# Substitutions in an antibody Fv against a winged helix-turn-helix regulator

The starting design is an antibody Fv that sits across a strand region and neighbouring helices of its target, a winged helix-turn-helix transcriptional regulator from a Candidatus Diapherotrites archaeon. Every structure and outcome here is computed, with nothing measured in a laboratory.

Target sequence: MKADSSVSYHRCFEVLSNPLRLKIISELRKNPKTVLGLVDSLHEEQSKISHALQVLRECRFVDVERKGKGRIYSISENFGKMRARSGILDAIAFYKQNVCRVCSKEHGA

Starting design: VH: QVQLQQSGTELKKPGASVKISCKATGYTLKGVYIEWIKQRPGHGLEWIGEILPEDNDTNYNENFKGKATFTANTSSNTVYMQLSSLTSEDSAVYYCARRPIGKTIDYWGQGTLVTVSA VL: DIVMTQSQKFMSTSVGDRVSVTCKASQNVERKVAWYQEKPGQSPKTLIYSATLRASGVPDRFTGSASGTDFTLTITNVQSEDLAEYFCQQRYSDTKTFGGGTKLEIK

Structure prediction before any mutation:
């Protein structure tokens, strides 16, 4: 029987195993950007960028805040502070317990 | 070393206005909000609002709309807050604080005391 | 506006003790809560952000926690230099609002 924590690890990896989402994360590590800023940087369709950002936000890899009438995206503070203690599984367990809303909801508190 | 240097103490009469400066040293004001916070003795802290200097994007607490106005001069790395139609309730220490986009407040100014008395 | 309530205005403690400062939000703020320390004669200083994360340079004896709309700043092994007023703040809405503050007195 698989432990519930192993299911949560797969979801974190699944979110990050997408080339476009990794490119978005790489761009946002440089500085915060709007959707149009990401479209300009990555040369991808706006709808693809917006959908990828929604997935990243739901798993709290990115945050969004108001900028004028629009939105600006950044690497979430919890993801940016994530630290590997002894291995990648420990880092993901920390992230699941302390940051990921989707993972926390499925496995309780 | 990042610092926020505010202008000095202001003594004003009711009905006047005051303009407080907040100058960043050690960094440019790109990609950061400057937030303004009011502190009256015994009242604690009250958020006035914020400005993103690079495009003059402002967001005011509703209670301070018409009272406070933010402007920025990015070439001098300085943000200003003007308080209009001063009353005794405007007597307070006013802080500016730096917040990079997507982050938390990382630096606070030293505060500016404004005293309004007849 | 979202109201942040710090029900205890004053607290007294001794060096070495454990003390908890509480703060309640009037609605869900998605753990977007910061804690600030204001020592006598000094500007406020950020202690905790995102409800549980310590700001740079803040000792491990300061911890933040959250349960629903209830937020707590816990100070273990209280030191004399912890004499300060402590404020919570929600940063969820466009208008950021502070709690009323809690003054911690060290005996």
């Amino acid at each position: 029987m698989k432990a519930d924590s192993s299911v949560s690890y797969h979801r974190c990896f699944e979110v990050l195993s997408n080339p476009l989402r990794l490119k978005i994360i790489s761009e946002l590590r440089k500085n915060p950007k709007t959707v149009l800023g990401l479209v300009d940087s990555l040369h991808e369709e706006q709808s693809k960028i917006s959908h990828a950002l929604q997935v990243l936000r739901e798993c709290r890899f990115v945050d969004v805040e108001r900028k004028g009438k629009g939105r600006i995206y950044s690497i979430s503070e919890n993801f940016g502070k994530m630290r590997a203690r002894s291995g990648i599984l420990d880092a993901i367990a920390f992230y699941k317990q302390n940051v990921c809303r989707v993972c926390s909801k499925e496995h309780g508190a | 070393q990042v610092q926020l240097q505010q202008s000095g103490t202001e003594l004003k009469k009711p009905g006047a206005s005051v303009k407080i400066s907040c100058k960043a040293t050690g960094y440019t004001l790109k990609g950061v909000y400057i937030e303004w916070i009011k502190q009256r003795p015994g009242h604690g802290l009250e958020w006035i609002g914020e400005i993103l200097p690079e495009d003059n994007d402002t967001n005011y607490n509703e209670n301070f709309k018409g009272k406070a106005t933010f402007t920025a001069n990015t070439s001098s790395n300085t943000v200003y807050m003007q308080l209009s139609s001063l009353t005794s309730e405007d007597s307070a220490v006013y802080y500016c604080a730096r917040r990079p986009i997507g982050k938390t407040i990382d630096y606070w100014g030293q505060g500016t005391l404004v005293t309004v008395s007849a | 506006d979202i109201v942040m309530t710090q029900s205890q205005k004053f607290m007294s403690t001794s060096v070495g003790d454990r003390v908890s400062v509480t703060c309640k939000a009037s609605q869900n703020v998605e753990r977007k809560v910061a804690w600030y320390q204001e020592k006598p004669g000094q500007s406020p200083k950020t202690l905790i952000y995102s409800a549980t994360l310590r700001a740079s340079g803040v000792p491990d004896r300061f911890t933040g926690s959250a349960s629903g709309t209830d937020f707590t700043l816990t100070i273990t092994n209280v030191q004399s230099e912890d004499l300060a007023e402590y404020f919570c703040q929600q940063r969820y809405s466009d208008t950021k609002t502070f709690g009323g503050g809690t003054k911690l007195e060290i005996k």

Binder residues are marked HC (heavy chain) or LC (light chain) and numbered sequentially along each chain. Unmarked residues belong to the target.

The heavy chain covers the strand. In CDR-H2, HC Glu54 and HC Asp55 form salt bridges with Lys67, and HC Asp57 forms one with Arg66. In CDR-H3, HC Arg99 pairs with Glu65, while HC Ile101 rests against Pro32, Glu65 and Ile72. The light chain meets the helices, placing LC Tyr49 and LC Leu53 against Glu77 and pairing LC Glu30 with Arg101.

Each mutant is built from and compared with the best design so far, the incumbent.

## HC R99S + HC T104Y

Predicted binding is far weaker, and the starting design stays. Serine cannot replace the salt bridge from HC Arg99 to Glu65, and tyrosine adds bulk where HC Thr104 only grazes Glu77. The mutant cannot be placed reliably, so either substitution could be responsible.

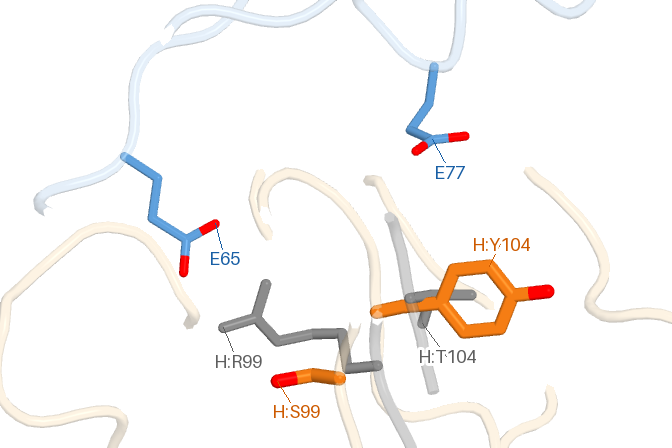
HC R99S + HC T104Y near Glu65 and Glu77, with old side chains gray, new ones orange and target residues blue. Throughout, dashed lines are the polar contacts of just the one model drawn; some don't hold up in repeat predictions, and the text doesn't count them.

## HC E54D + HC T104Q

This mutant outperforms the start in silico and becomes the incumbent. The shorter HC Asp54 gives up the salt bridge to Lys67, and HC Gln104 still only brushes Glu77. A hydrogen bond from HC Tyr33 to the Arg66 backbone also disappears, as does the pairing of LC Glu30 with Arg101. These contacts do not explain the gain.

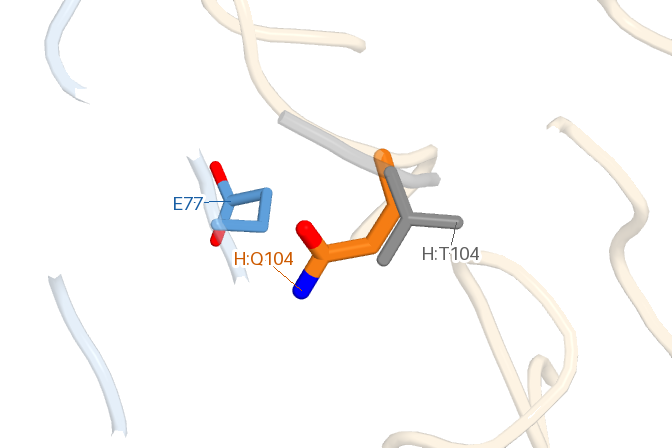
HC T104Q beside Glu77.

## LC E30Q + LC R31L

Predicted binding is about the same, so the incumbent remains. Neither original CDR-L1 residue holds the target steadily. LC Gln30 now grazes Arg60, LC Leu31 skims Arg60, Asn78 and Asn98, and HC Tyr33 regains its hydrogen bond, all without clear benefit.

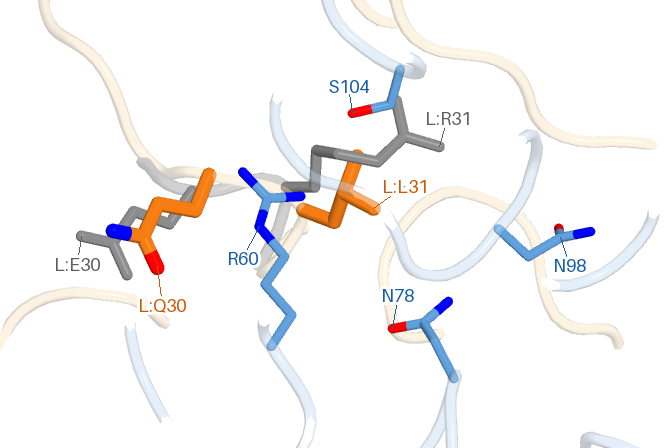
LC E30Q + LC R31L near Arg60, Asn78 and Asn98, with the old binder overlaid on the new pose.

## HC R99S + LC Y49L + LC L53I

These substitutions are predicted to impair binding severely and are dropped. No dependable pose emerges. The partner of Glu65 is again removed, this time while reshaping framework residue LC Tyr49, which lies against Glu77, and LC Leu53, which covers Glu77, Asn78 and Lys81. Suspicion of HC R99S grows, although it is not isolated.

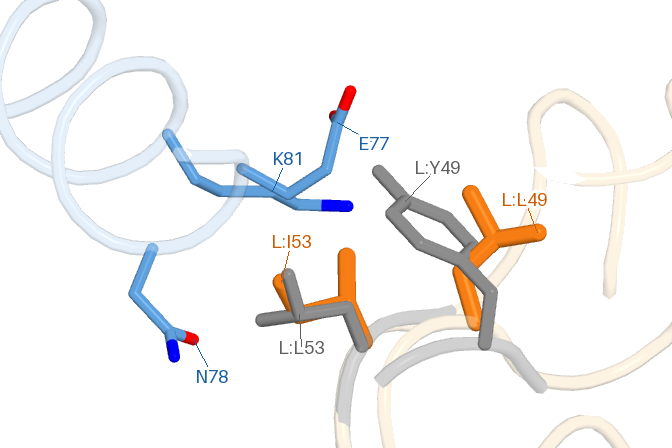
LC Y49L + LC L53I overlaid on the earlier pose, near Glu77, Asn78 and Lys81.

## HC N59D + LC S50R

The pair underperforms badly in silico and is discarded. In the incumbent, HC Asn59 leans on Arg66 and LC Ser50 in CDR-L2 just reaches Glu77. The new charges look complementary to those neighbours, yet the mutant's placement is uncertain. Arginine may simply be too large for the serine's space.

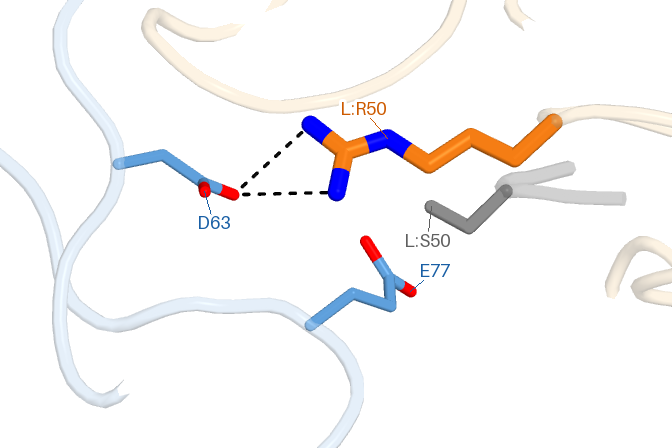
LC S50R with Asp63 and Glu77.

## HC Y33S + HC K103D

Predicted binding is much weaker, leaving the incumbent in place. HC Tyr33 in CDR-H1 lightly contacts Glu65, Arg66 and Lys67, while HC Lys103 grazes Glu77. Losing the ring or setting an acid beside Glu77 could be costly, but there is no trustworthy pose to check.

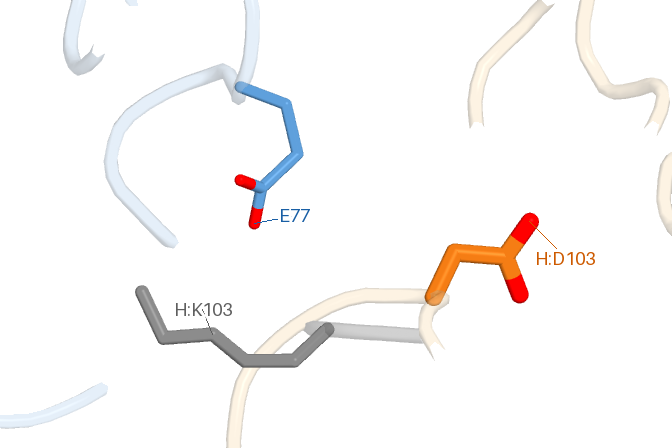
HC K103D beside Glu77, overlaid on the earlier pose.

## HC Q104H + LC A51G

These substitutions are predicted to improve binding, and both are carried forward. Where glutamine only brushes Glu77, HC His104 lies against it and forms a hydrogen bond. HC Lys103 also settles against Glu77. Histidine's flat, polar ring plausibly explains the gain. LC position 51 has no stable contact before or after, though glycine could help indirectly by altering CDR-L2.

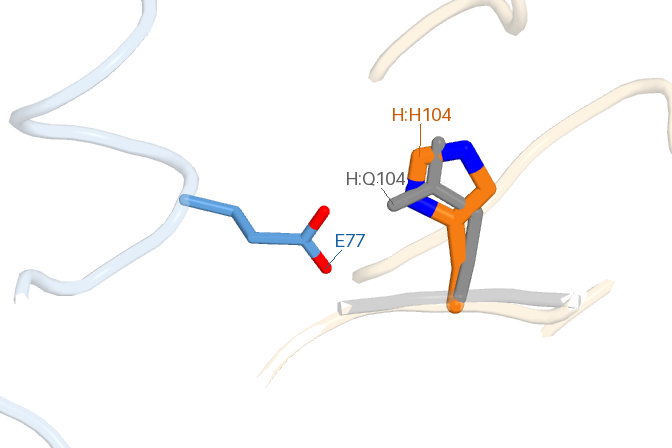
HC Q104H at Glu77, with the old binder overlaid on the new pose.

## HC D57N + HC G102D

In silico, this mutant greatly underperforms the incumbent and is set aside. HC Asp57 pairs with Arg66 and hydrogen-bonds to the Gly68 backbone, while the backbone of HC Gly102 bonds to Glu65. The substitutions remove a complementary charge and put an acid near Glu65. Either might explain why no convincing pose is found.

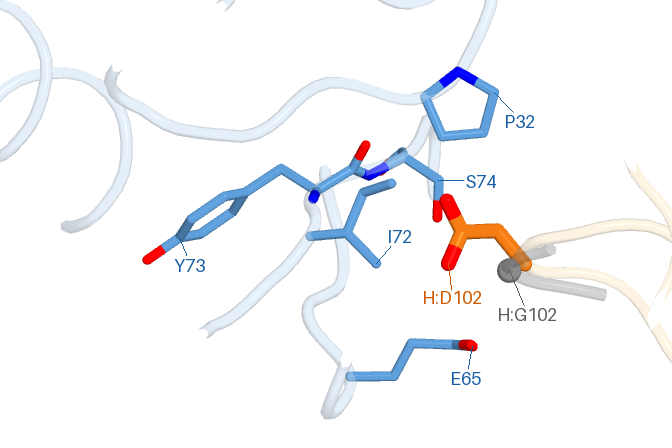
HC G102D overlaid on the earlier pose, near Pro32, Glu65, Ile72 and Ser74.

## HC G102T + LC D94E

Predicted binding falls sharply, and neither substitution is kept. Threonine adds a branched side chain where the glycine backbone meets Glu65, and glutamate lengthens LC Asp94, a CDR-L3 residue resting on Arg66. The pose is unresolved, but losses with both charged and neutral replacements suggest that HC position 102 has little room.

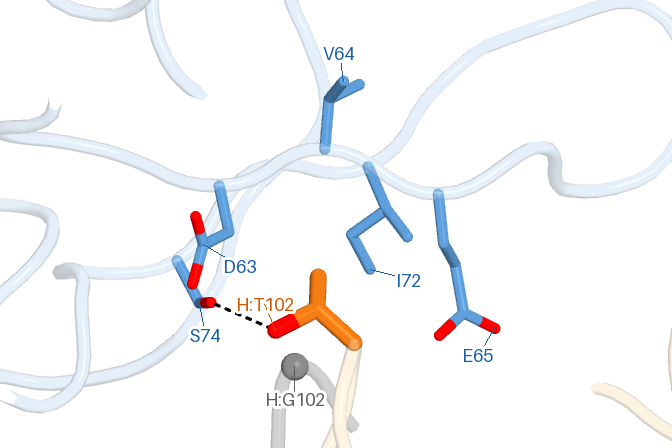
HC G102T among Asp63, Val64, Glu65, Ile72 and Ser74.

## HC K30P + LC R31L + LC Y92D

Predicted binding is stronger, making this mutant the incumbent. LC Arg31 only grazes Asn98, whereas leucine settles against Arg60. LC Glu30 gains salt bridges to Arg60 and Arg101, and LC Ser50 gains a hydrogen bond to Glu77. HC position 30 and LC position 92 make no lasting contact in either form.

A less positive light chain may suit this basic patch. However, LC R31L brings no gain in its earlier pairing with LC E30Q, so leucine cannot take sole credit.

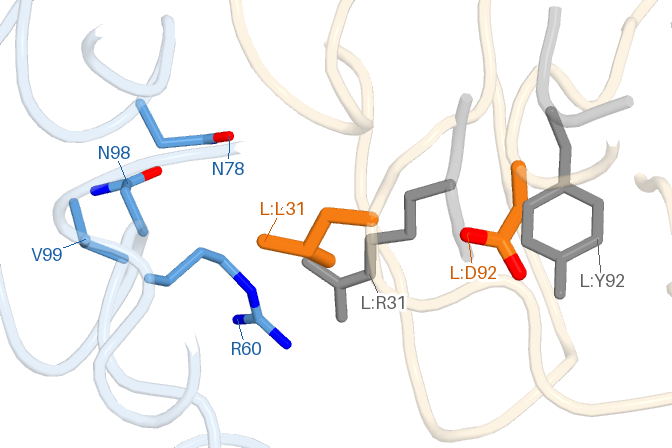
LC R31L + LC Y92D with Arg60, Asn78, Asn98 and Val99.

## HC H104Q + LC K32A

This pair is predicted to impair binding heavily and is not retained. It removes the histidine ring from Glu77 and the salt bridge between LC Lys32 and Asp63, leaving no reliable pose. Because an earlier incumbent docks with HC Gln104, the missing lysine probably contributes.

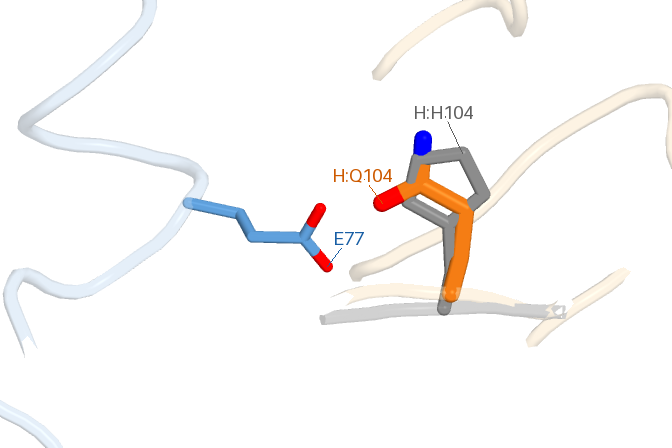
HC H104Q at Glu77, overlaid on the earlier pose.

## HC T28N + HC Y33W + LC E30Q

The mutant roughly matches the incumbent in silico and does not replace it. Tyrosine's light contacts give way to a tryptophan that hydrogen-bonds to Glu65 and lies against Lys67. HC Asp57 gains a salt bridge to Lys67 but loses its hydrogen bond to Gly68.

Meanwhile, LC Gln30 touches Arg60 without glutamate's salt bridges, LC Leu31 loses its packing on Arg60, and LC Thr52 loses a hydrogen bond to Asn98. HC position 28 remains outside the interface. Heavy-chain gains may offset light-chain losses.

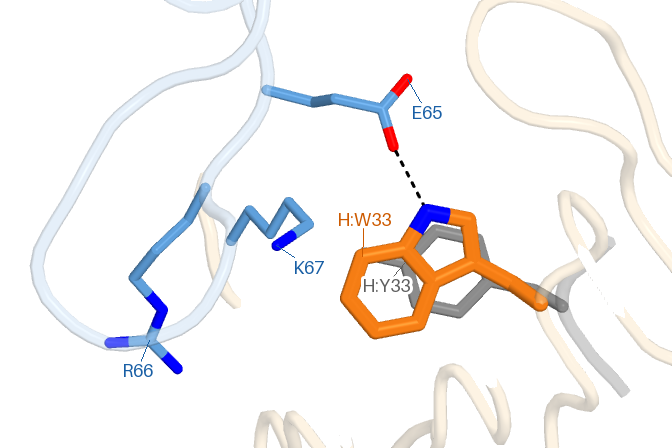
HC Y33W beside Glu65, Arg66 and Lys67.

## HC R99Y + HC G102P + LC Y49R

Far weaker predicted binding rules this mutant out. Its placement is uncertain, but chemistry suggests several causes. Tyrosine lacks the charge that pairs with Glu65, proline has no backbone NH to donate to that residue, and arginine replaces the aromatic ring lying against Glu77.

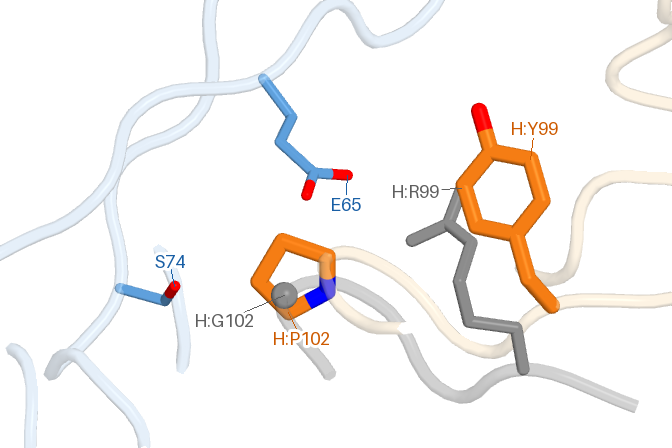
HC R99Y + HC G102P near Glu65 and Ser74.

## HC Y33W + LC E30Q + LC K96Y

Predicted binding is essentially unchanged, and the incumbent stands. HC Trp33 again engages Glu65 and Lys67, while LC Gln30 forfeits the salt bridges and merely skims Arg60. The shifts at HC Asp57, LC Leu31 and LC Thr52 recur, supporting the same trade-off. Neither lysine nor tyrosine at LC position 96 contacts the target consistently.

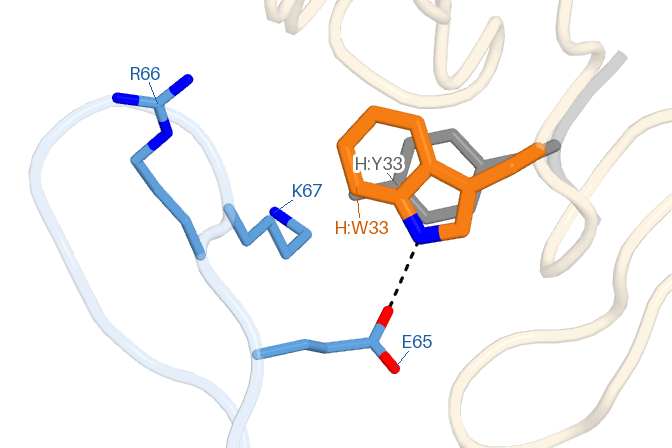
HC Y33W with Glu65, Arg66 and Lys67.

## HC K103L + LC E30Q + LC L53R

This combination underperforms by a wide margin in silico and is dropped. No credible pose remains. Other mutants tolerate LC E30Q, so the likelier causes are losing the lysine beside Glu77 or putting arginine in place of the leucine that lies against Glu77, Asn78 and positively charged Lys81.

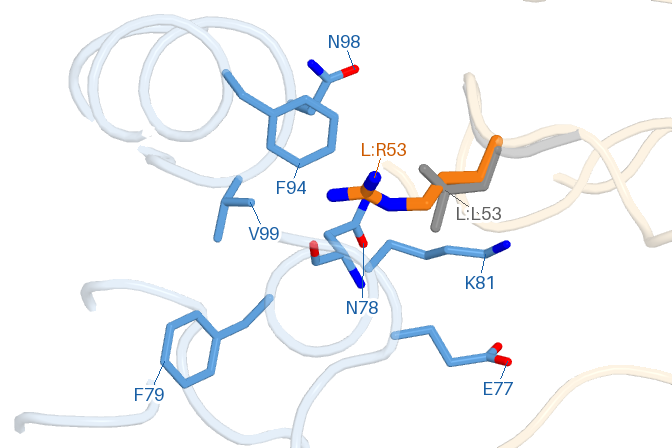
LC L53R overlaid on the earlier pose, near Glu77, Asn78, Lys81 and Asn98.

## LC L31M + LC Y49P + LC D94E

Binding is predicted to be much weaker, so the incumbent is kept. The original residues rest against Arg60, Glu77 and Arg66, respectively, and the new contacts cannot be established. Proline is a reasonable suspect, since it removes the aromatic ring and may distort the framework leading into CDR-L2.

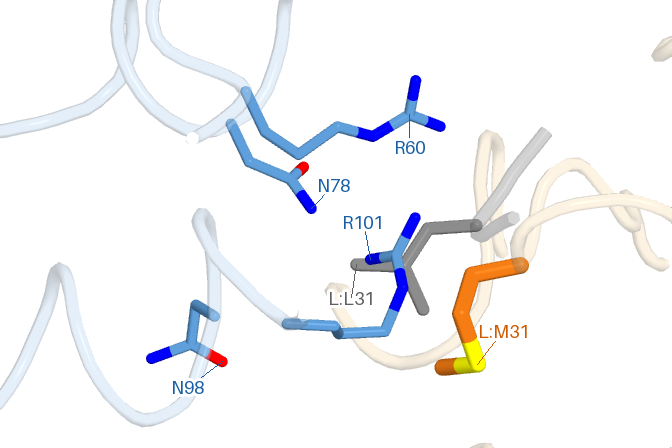
LC L31M among Arg60, Asn78, Asn98 and Arg101.

## LC E30K + LC T52S + LC D94E

The mutant underperforms in silico and is not adopted. LC Lys30 still lies against Arg60, but charge reversal removes the salt bridges to Arg60 and Arg101. LC Ser52 loses threonine's hydrogen bond to Asn98 and only grazes Asn78. LC Glu94 turns a packing contact with Arg66 into a salt bridge, apparently too little to compensate.

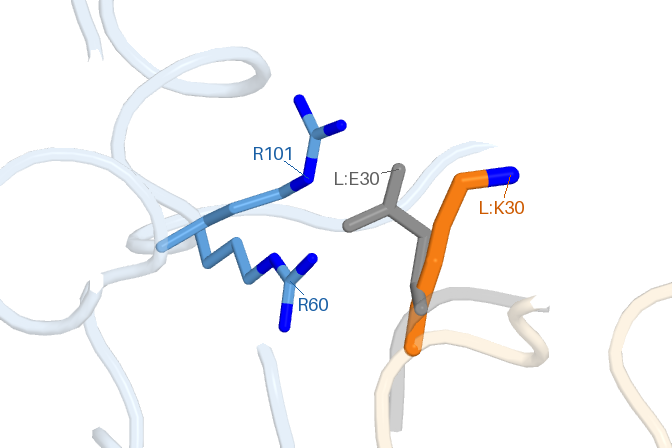
LC E30K near Arg60 and Arg101.

## The final design

The best design carries HC K30P + HC E54D + HC T104H + LC R31L + LC A51G + LC Y92D. Its predicted binding is far stronger than that of the start, and its modelled interface is moderately confident.

Final design: VH: QVQLQQSGTELKKPGASVKISCKATGYTLPGVYIEWIKQRPGHGLEWIGEILPDDNDTNYNENFKGKATFTANTSSNTVYMQLSSLTSEDSAVYYCARRPIGKHIDYWGQGTLVTVSA VL: DIVMTQSQKFMSTSVGDRVSVTCKASQNVELKVAWYQEKPGQSPKTLIYSGTLRASGVPDRFTGSASGTDFTLTITNVQSEDLAEYFCQQRDSDTKTFGGGTKLEIK

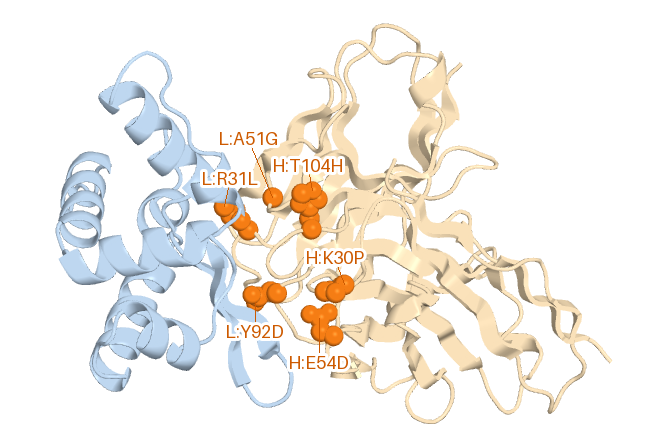
The final complex, with the target pale blue, the binder pale orange and side chains that differ from the start as orange spheres.

## What this target wants from a binder

Because substitutions come in groups, preferences at single positions are inferences. Along the strand, the predictions favor complementary charges: LC Lys32 for Asp63, HC Arg99 for Glu65 and HC Asp55 for Lys67. HC Leu52 and HC Ile101 supply nonpolar packing, and HC Gly102 lets the backbone reach Glu65.

Around Glu77, they favor close packing combined with hydrogen bonds, provided by the rings of HC His104 and LC Tyr49, the long HC Lys103, the aliphatic LC Leu53 and the small, polar LC Ser50. Near Arg60 and Arg101, they favor acidic LC Glu30 beside nonpolar LC Leu31, with LC Thr52 reaching Asn98.

The predictions disfavor combinations that add a side chain at HC position 102, remove the basic partners of Asp63, Glu65 or Glu77, replace LC Tyr49, put arginine at LC position 50 or 53, or reverse the charge at LC position 30.